# Editing an antibody Fv against a tetratricopeptide repeat protein

The target, a tetratricopeptide repeat protein from candidate-phyla bacteria: MGLVFLLLLATLACSQKKSAQDYFNEGAKCFEKGEFDRAIEFYNKGIAQAPGSAVGYNLLGMAYRFKFNQSGKKEWRDKEIESFKKSIELEPDFVPALVNLGATFYYSGDKKKAASYFKHALEVMPNHPEAEQLKKMIVEGSEE

The starting antibody Fv: VH: EVQLVQSGAEVKKPGESLKISCKGSGYIFTGQSIHWVRQAPGQRLEWMGSIFFELDVEAYNQKFKDRFVFSLDTSVSTAYLQISSLKAEDTAVYYCARLFNGAFVYWGQGTTVTVSS VL: DIQMTQSPSSVSASVGDRVTITCSASQGGKYVFNWYQQKPGKAPKLLIYHASILRSGVPSRFSGSGSGTDFTLTISSLQPEDFATYYCQYFTSSGDTFGGGTKLEIK

Structure prediction before any mutation:
Amino acid sequence: MGLVFLLLLATLACSQKKSAQDYFNEGAKCFEKGEFDRAIEFYNKGIAQAPGSAVGYNLLGMAYRFKFNQSGKKEWRDKEIESFKKSIELEPDFVPALVNLGATFYYSGDKKKAASYFKHALEVMPNHPEAEQLKKMIVEGSEE
Amino acid sequence: EVQLVQSGAEVKKPGESLKISCKGSGYIFTGQSIHWVRQAPGQRLEWMGSIFFELDVEAYNQKFKDRFVFSLDTSVSTAYLQISSLKAEDTAVYYCARLFNGAFVYWGQGTTVTVSS
Amino acid sequence: DIQMTQSPSSVSASVGDRVTITCSASQGGKYVFNWYQQKPGKAPKLLIYHASILRSGVPSRFSGSGSGTDFTLTISSLQPEDFATYYCQYFTSSGDTFGGGTKLEIK
């Protein structure tokens, strides 16, 4: 009786599990500590509960970016790009993901592709806080 | 971890100049900007502008386009804010901050500037 | 020009109270919207970014919501350490990115 009641309380506590937002917040905490593997794990849990979250995929892309920064391995760059693309697929005018994916292509050497994403970002948000920098990157991609 | 450490407090007379430093340490995400934010005593936060060190591009809030100059020395990961022809109204705390995912995630501790005759 | 209206400018509340702070932009957009906390003599600290994502170390009693032009910051059960000034942020063409602030005082 008491053991069964304790098990029921434990299952009730588990049924009040973290929301997608809670998982994104835990992932962000790990990310800020440089614990990118744990951040990826939590972001994926958040996405599992909210698979339509453009914000979640943008966070995941940033975690993969820093995994790439640590190792230089192409697999992490590919996952970074995939994540930002998914974010944009879910919300085509989501400026943070547009700028992030543009930056990924710019620093990977594909300045023409980067310019396309930066143009889209400035079309949505002409007075973006980095607008002058983005305009310069757009011009640079046009010269290639 | 990322840290922004600013130079110490300044006490100045009107007409003088000063230069505030903001040194970054820890990992640095390439392609991000350094922003300057002012807070006069008892007032709201005011965005002054930004500098993007890989592209030699500065952007100024229209209010701060005169007498305020941003610069960067990438070899020592340091941003600078230079203020010339100081006025009493320049009395404020000046913060540097790094933009990350559209938010000011990393802030310097602030540099208190007092301009009085 | 986009105007940011943050309200209330100040609020007095007791420990345990639910507190809501709002920010409204005069025009809508698909912009990033953030909340900062500032204690006297300290640099601002990011609380919430992308309207609703808590920064590391921010207690779960803080939450953000809203889209388009209207955004809210909620503290579900006020604690003594929450005494501070709160700023919303939304970039505008004029360069003014911060709301006017809301000073939260303990009653």

The site spans several target helices and the loops between them. It includes hydrophobic residues such as Phe31, Met62 and Phe66, the amides of Asn58 and Asn100, a loop from Met125 to Glu130, and a helix bearing Gln133, Lys136 and Met137.

Binder residues are marked VH or VL, and unmarked residues belong to the target. Numbering is sequential along each chain and follows no antibody scheme. All structures and outcomes here are computed predictions, untested by experiment. Each trial edits the current lead, meaning the best design so far.

## Trial 1: VH Phe29Leu and VH Leu55Ile

VH Phe29, in CDR-H1, rests against Phe66. VH Leu55, in CDR-H2, touches Gln133 and Met137 and hydrogen-bonds through its backbone to Lys136. With leucine and isoleucine in their respective places, the binder is predicted to underperform the current lead.

No reliable bound arrangement emerges, and the edits are dropped. Both preserve hydrophobicity, so shape may matter, but either could be responsible.

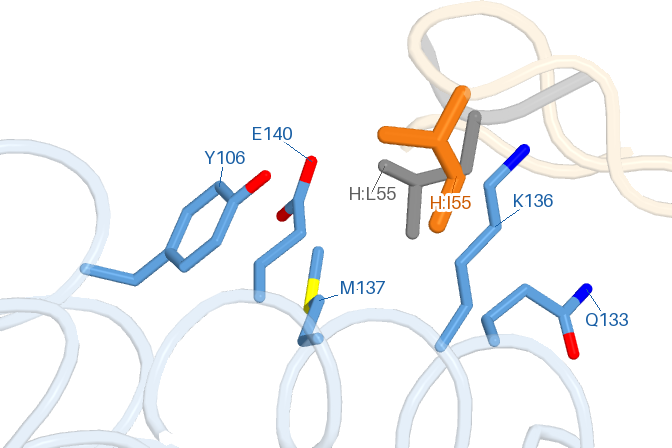
VH Leu55Ile near Gln133, Lys136 and Met137, with the old side chain gray, the new one orange and target residues blue. Only one of the repeated predictions is pictured each time, with dashes for its possible hydrogen bonds; the text goes by what most predictions agree on, which may be fewer bonds.

## Trial 2: VL Leu54Pro

VL Leu54, in CDR-L2, lies against Asn25 and makes a backbone hydrogen bond to it. When proline is substituted, predicted binding weakens sharply.

The variant cannot be placed on the target with confidence and is discarded. Proline lacks an amide hydrogen and restricts the backbone, so it may disrupt the bond or distort the loop.

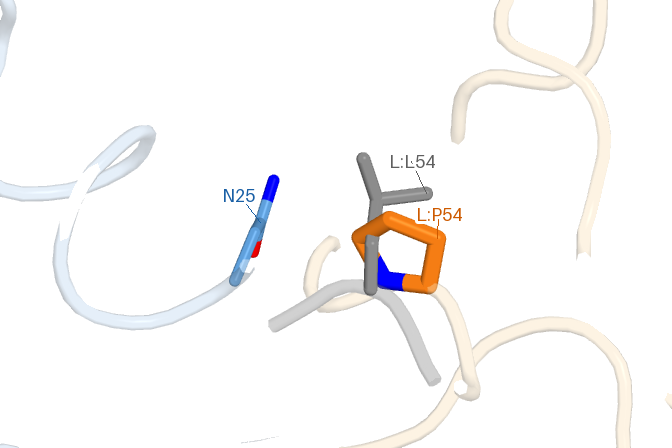
VL Leu54Pro beside Asn25.

## Trial 3: VH Asn101Asp

VH Asn101, in CDR-H3, hydrogen-bonds to Asn100. The binder with aspartate here is expected to bind more avidly than the current lead.

VH Asp101 keeps that bond and also reaches Asn58, although VH Tyr27 loses contact with Phe66. A carboxylate is about the size of an amide but accepts hydrogen bonds more strongly, which probably suits these target asparagines. This design becomes the current lead.

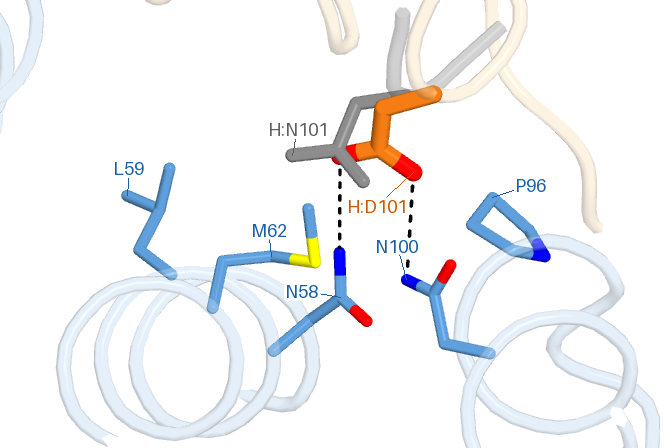
VH Asn101Asp with Asn58, Met62 and Asn100.

## Trial 4: VH His35Val and VH Glu54Val

VH His35, in CDR-H1, touches Pro129, while VH Glu54, in CDR-H2, leans on Tyr107 and hydrogen-bonds to it. Upon changing both to valine, the complex is predicted to form far less readily.

Its geometry is too uncertain to assign contacts. Valine is short and its side chain cannot hydrogen-bond, so it might fail at either position. Neither edit is kept.

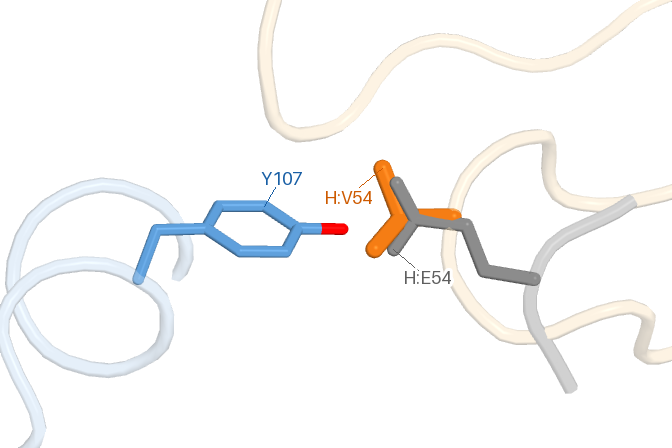
VH Glu54Val beside Tyr107.

## Trial 5: VH Asp101His and VL Leu54Asn

VH Asp101 bonds to Asn58 and Asn100, and VL Leu54 meets Asn25. This variant puts histidine at the first position and asparagine at the second. It is predicted to be a much weaker binder than the current lead.

No dependable model of the complex results, and the pair is rejected. Histidine replaces a compact carboxylate with a larger ring, while asparagine removes nonpolar surface. Their effects cannot be separated.

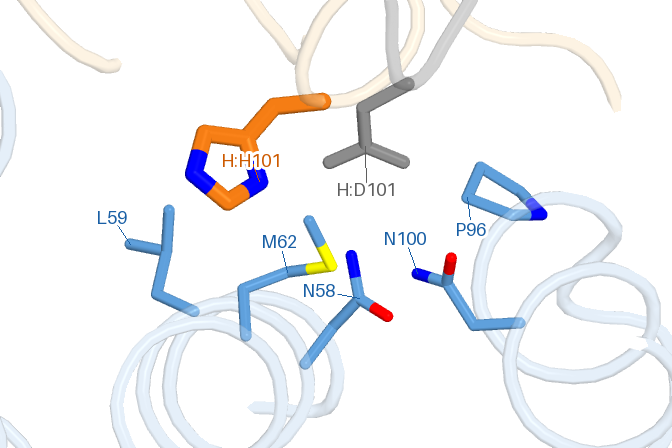
VH Asp101His with Asn58, Met62 and Asn100.

## Trial 6: VH Leu99Tyr

VH Leu99, in CDR-H3, sits against Pro129 and Glu130. Against the current lead, tyrosine here likely wins on predicted binding.

VH Tyr99 retains those contacts and extends to His128. Elsewhere, VL Lys30 gains a salt bridge with Asp93, and VL Ile53 touches Phe24. The broad ring plausibly covers more of the target loop, and aromatic faces often pair well with proline. The edit joins VH Asp101 in the current lead.

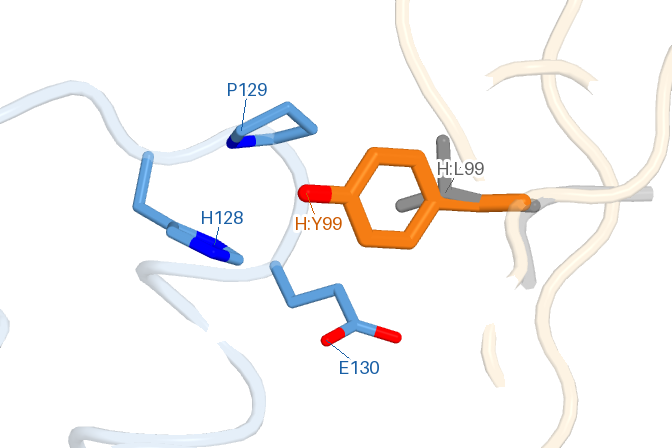
VH Leu99Tyr with His128, Pro129 and Glu130.

## Trial 7: VL Phe91His

VL Phe91, in CDR-L3, contacts Met125 and Pro129. With histidine in place, the binder appears to match the current lead in predicted binding.

The smaller, more polar ring touches the same residues, though the salt bridge from VL Lys30 to Asp93 disappears. This position apparently does not need phenylalanine's full bulk. The current lead stays unchanged.

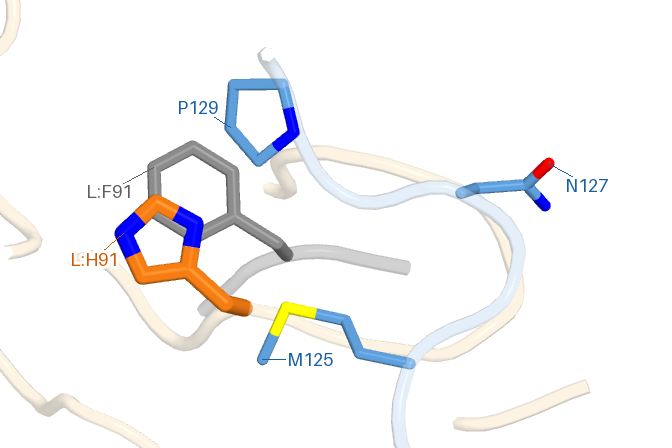
VL Phe91His with Met125, Asn127 and Pro129.

## Trial 8: VH Phe100Lys

VH Phe100, in CDR-H3, nestles among Phe31, Met62 and Phe66. When it becomes lysine, the modelled grip on the target weakens greatly.

VH Lys100 only grazes Phe66. A flexible, charged chain probably cannot fill this hydrophobic patch as a flat ring does, and burying its charge would be costly. Phenylalanine stays.

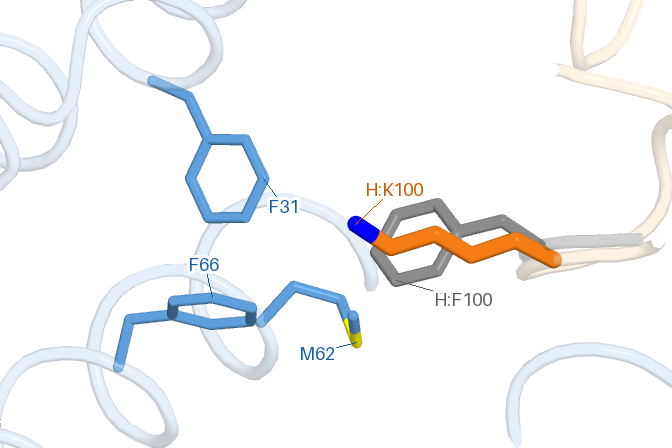
VH Phe100Lys with Phe31, Met62 and Phe66.

## Trial 9: VH Phe52His and VH Leu55Phe

In CDR-H2, VH Phe52 touches Gln133 and Met137. VH Leu55 touches Lys136 and Met137, with a backbone hydrogen bond to the lysine. The binder with both edits is expected to bind less avidly than the current lead.

VH His52 hydrogen-bonds to Gln133 but leaves Met137. VH Phe55 spreads over Gln133, Lys136 and Met137 without the backbone bond, and VH Val57 loses Gln133. The larger ring may displace the loop, though neither edit is isolated. Both are dropped.

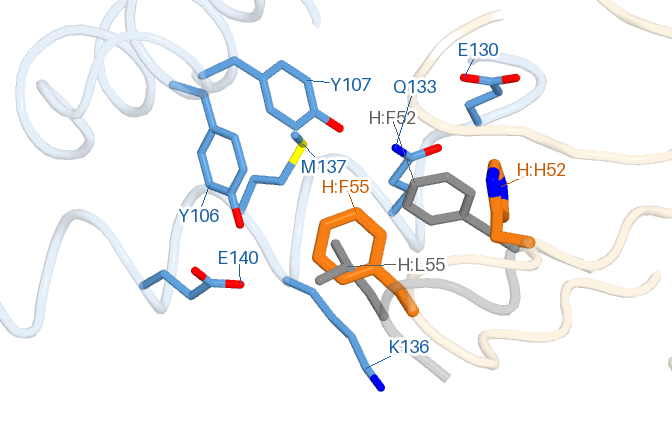
VH Phe52His and VH Leu55Phe with Gln133, Lys136 and Met137.

## Trial 10: VL Phe91Pro and VL Thr92Asn

In CDR-L3, VL Phe91 rests on Met125 and Pro129, while VL Thr92 just brushes Asn127. Upon making both edits, the complex is predicted to form more readily.

VL Pro91 preserves the old ring's contacts. VL Asn92 touches Met125 and hydrogen-bonds to the backbone of Asn127. In CDR-L1, VL Lys30 switches its salt bridge from Asp93 to Glu91, and VL Tyr31 trades Met125 for Val55 and Phe94.

Proline may stiffen CDR-L3 while asparagine supplies a partner for the target backbone, but the credit belongs to the pair. Both enter the current lead.

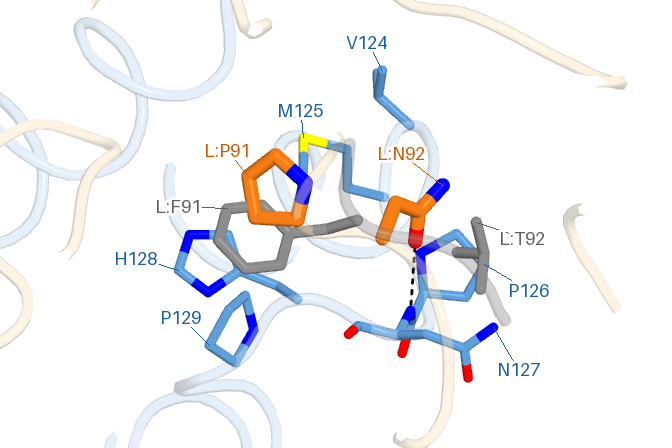
VL Phe91Pro and VL Thr92Asn with Met125, Asn127 and Pro129.

## Trial 11: VH Asp101Ile

VH Asp101 hydrogen-bonds to Asn58 and Asn100, and this variant replaces it with isoleucine. Toward the target, it is predicted to be by far the weaker binder.

VH Ile101 loses those bonds and makes only slight contact with Met62. VL His50 also loses its bond to Asn58 and its contact with Phe94. A hydrocarbon side chain probably leaves the target's amides unsatisfied, consistent with the preference for aspartate over asparagine. Aspartate is retained.

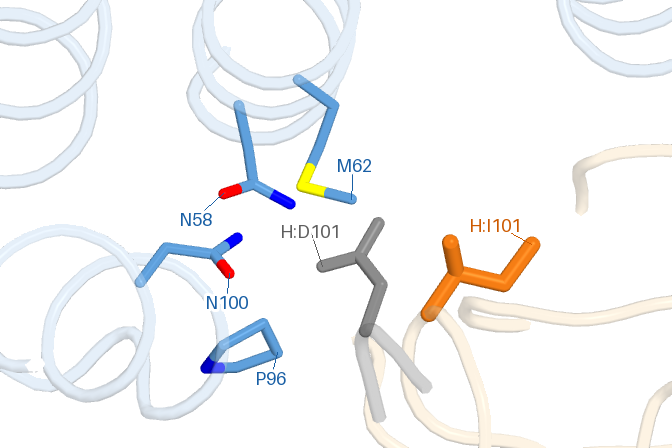
VH Asp101Ile with Asn58, Met62 and Asn100.

## Trial 12: VH Phe52Thr

VH Phe52 lies against Gln133 and Met137. Against the current lead, threonine here likely ties on predicted binding.

VH Thr52 gives up Met137 but hydrogen-bonds to Gln133, while VH Glu54 and VH Leu55 lose packing against Tyr107 and Lys136, respectively. The new bond may offset the lost surface. Histidine made a similar trade in trial 9, hinting that VH Phe55 was the costlier edit there. The current lead keeps phenylalanine.

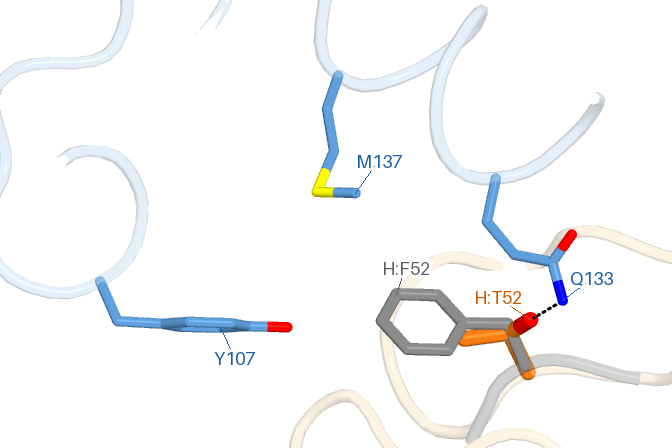
VH Phe52Thr with Tyr107, Gln133 and Met137.

## Trial 13: VL Val32Ser

VL Val32, in CDR-L1, touches Phe94 and Pro96. With serine in place, the binder is predicted to fall short of the current lead.

VL Ser32 keeps only a glancing contact with Pro96. VL Lys30 and VL Tyr31 gain contacts with Val95, but the bond between VH Ser33 and Glu130 is among the losses. A small hydroxyl group seems a poor substitute for valine on this nonpolar surface, and the edit is dropped.

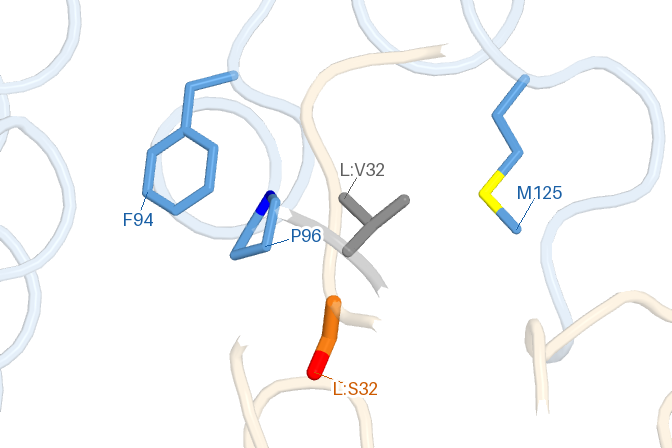
VL Val32Ser with Phe94, Pro96 and Met125.

## Trial 14: VL Ser93Asn

VL Ser93, in CDR-L3, has only marginal contact with Asn127. When it becomes asparagine, predicted binding weakens.

VL Asn93 rests against Asn127, and their backbones form a hydrogen bond. However, VL Pro91 loses Met125, VL His50 loses Phe94, and VH Glu54 packs less well with Tyr107. The local gain may shift the Fv at the expense of other contacts. Serine remains.

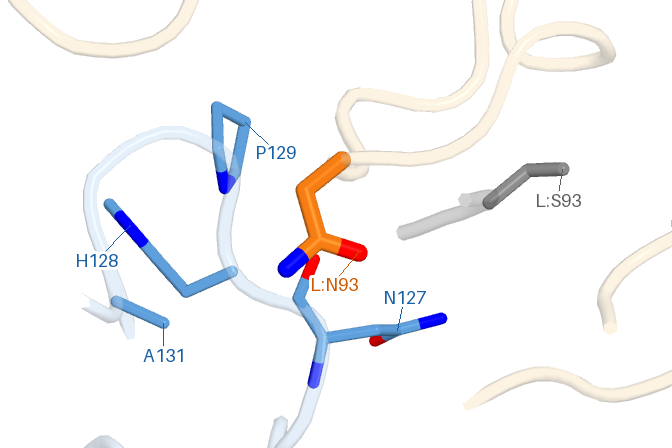
VL Ser93Asn with Asn127, His128 and Pro129, the old binder laid onto the new pose.

## Trial 15: VL Ser93Pro

VL Ser93, at the fringe of Asn127, now becomes proline. This binder is expected to bind less avidly than the current lead.

VL Pro93 reaches His128 and Pro129, but VL Lys30 loses its salt bridge with Glu91, and VL Tyr31 leaves Val55 and Phe94. As with asparagine, closer contact here accompanies losses elsewhere, suggesting that small serine lets the other loops settle better. The edit is not kept.

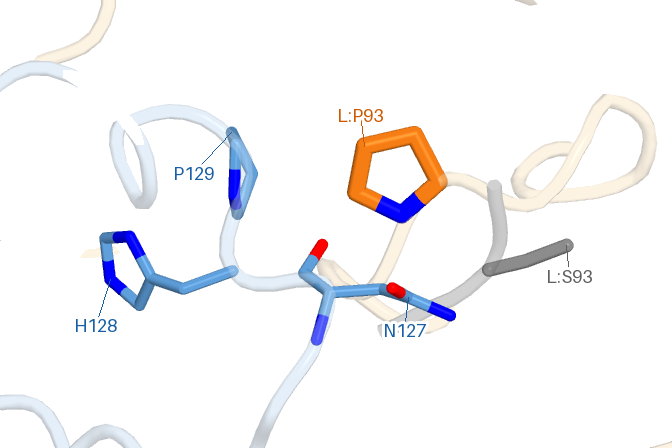
VL Ser93Pro with Asn127, His128 and Pro129.

## Trial 16: VH His35Arg

VH His35 sits against Pro129. Upon its replacement with arginine, the complex is predicted to form far less readily.

There is no trustworthy pose, so contacts cannot explain the result. Although Glu130 is nearby, a long, charged side chain may not fit a position that typically lies close to the VH–VL junction. Histidine stays.

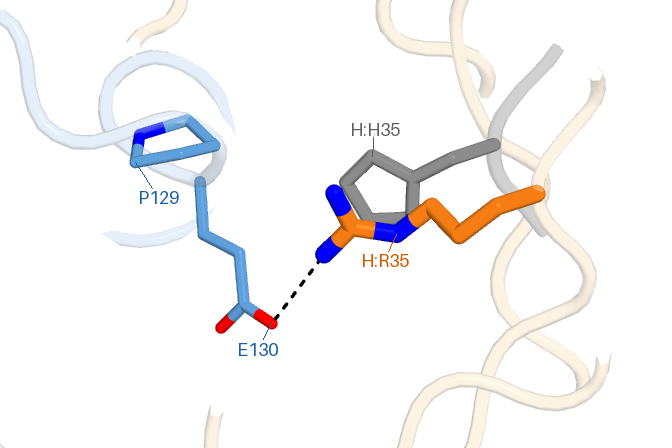
VH His35Arg with Pro129 and Glu130.

## Trial 17: VH Tyr27Leu and VH Leu55Ala

VH Tyr27, in CDR-H1, touches Phe66, and VH Leu55 touches Lys136 and Met137. This variant shrinks them to leucine and alanine. It is predicted to bind more weakly than the current lead.

Neither new residue holds a consistent contact. Neighboring VH Phe52, VH Glu54 and VH Val57 also lose packing with Met137, Tyr107 and Lys136, respectively. The smaller side chains probably fall short of the target, though their shares of the loss are unknown. Both edits are rejected.

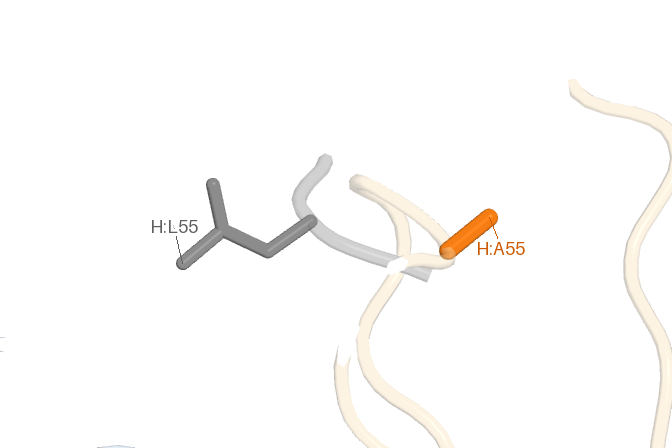
VH Leu55Ala, with the old binder laid onto the new pose and no target residue close enough to be drawn.

## The resulting design

The best design comes from trial 10 and carries VH Leu99Tyr, VH Asn101Asp, VL Phe91Pro and VL Thr92Asn. Its interface is modelled with confidence, and its predicted binding is far better than that of the starting Fv.

Its sequences are: VH: EVQLVQSGAEVKKPGESLKISCKGSGYIFTGQSIHWVRQAPGQRLEWMGSIFFELDVEAYNQKFKDRFVFSLDTSVSTAYLQISSLKAEDTAVYYCARYFDGAFVYWGQGTTVTVSS VL: DIQMTQSPSSVSASVGDRVTITCSASQGGKYVFNWYQQKPGKAPKLLIYHASILRSGVPSRFSGSGSGTDFTLTISSLQPEDFATYYCQYPNSSGDTFGGGTKLEIK

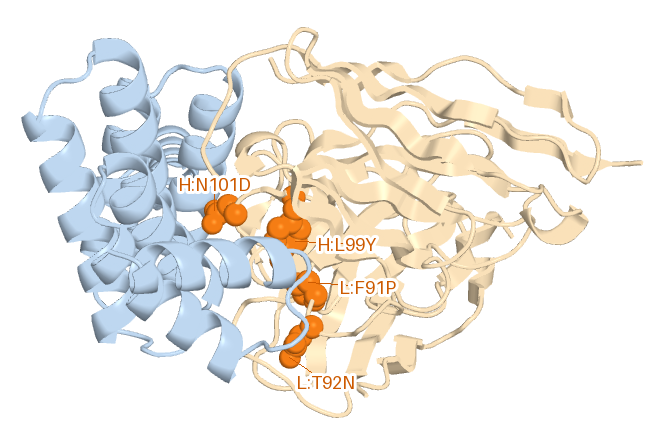
The whole final complex, with the target pale blue, the binder pale orange and side chains that differ from the start as orange spheres.

## What this target wants from a binder

The predictions favor a CDR-H3 with distinct chemistry at adjacent positions: VH Tyr99 across His128 to Glu130, VH Phe100 in the patch of Phe31, Met62 and Phe66, and the carboxylate of VH Asp101 facing Asn58 and Asn100. On the light chain, they favor nonpolar VL Val32 against Phe94 and Pro96, the pairing of VL Pro91 and VL Asn92 along the Met125 loop, and a small serine at VL position 93.

They also support keeping VH His35 against Pro129 and VL Leu54 against Asn25. VH Glu54 and VH Leu55 look worth preserving, although each was changed only alongside another edit. There is more freedom at VH position 52, which tolerates threonine, and at VL position 91, where histidine matches phenylalanine.

The predictions argue against a positive charge at VH positions 35 or 100, a hydrophobe at VH position 101, and proline at VL position 54. They also disfavor gaining a local contact at the cost of those made by other loops.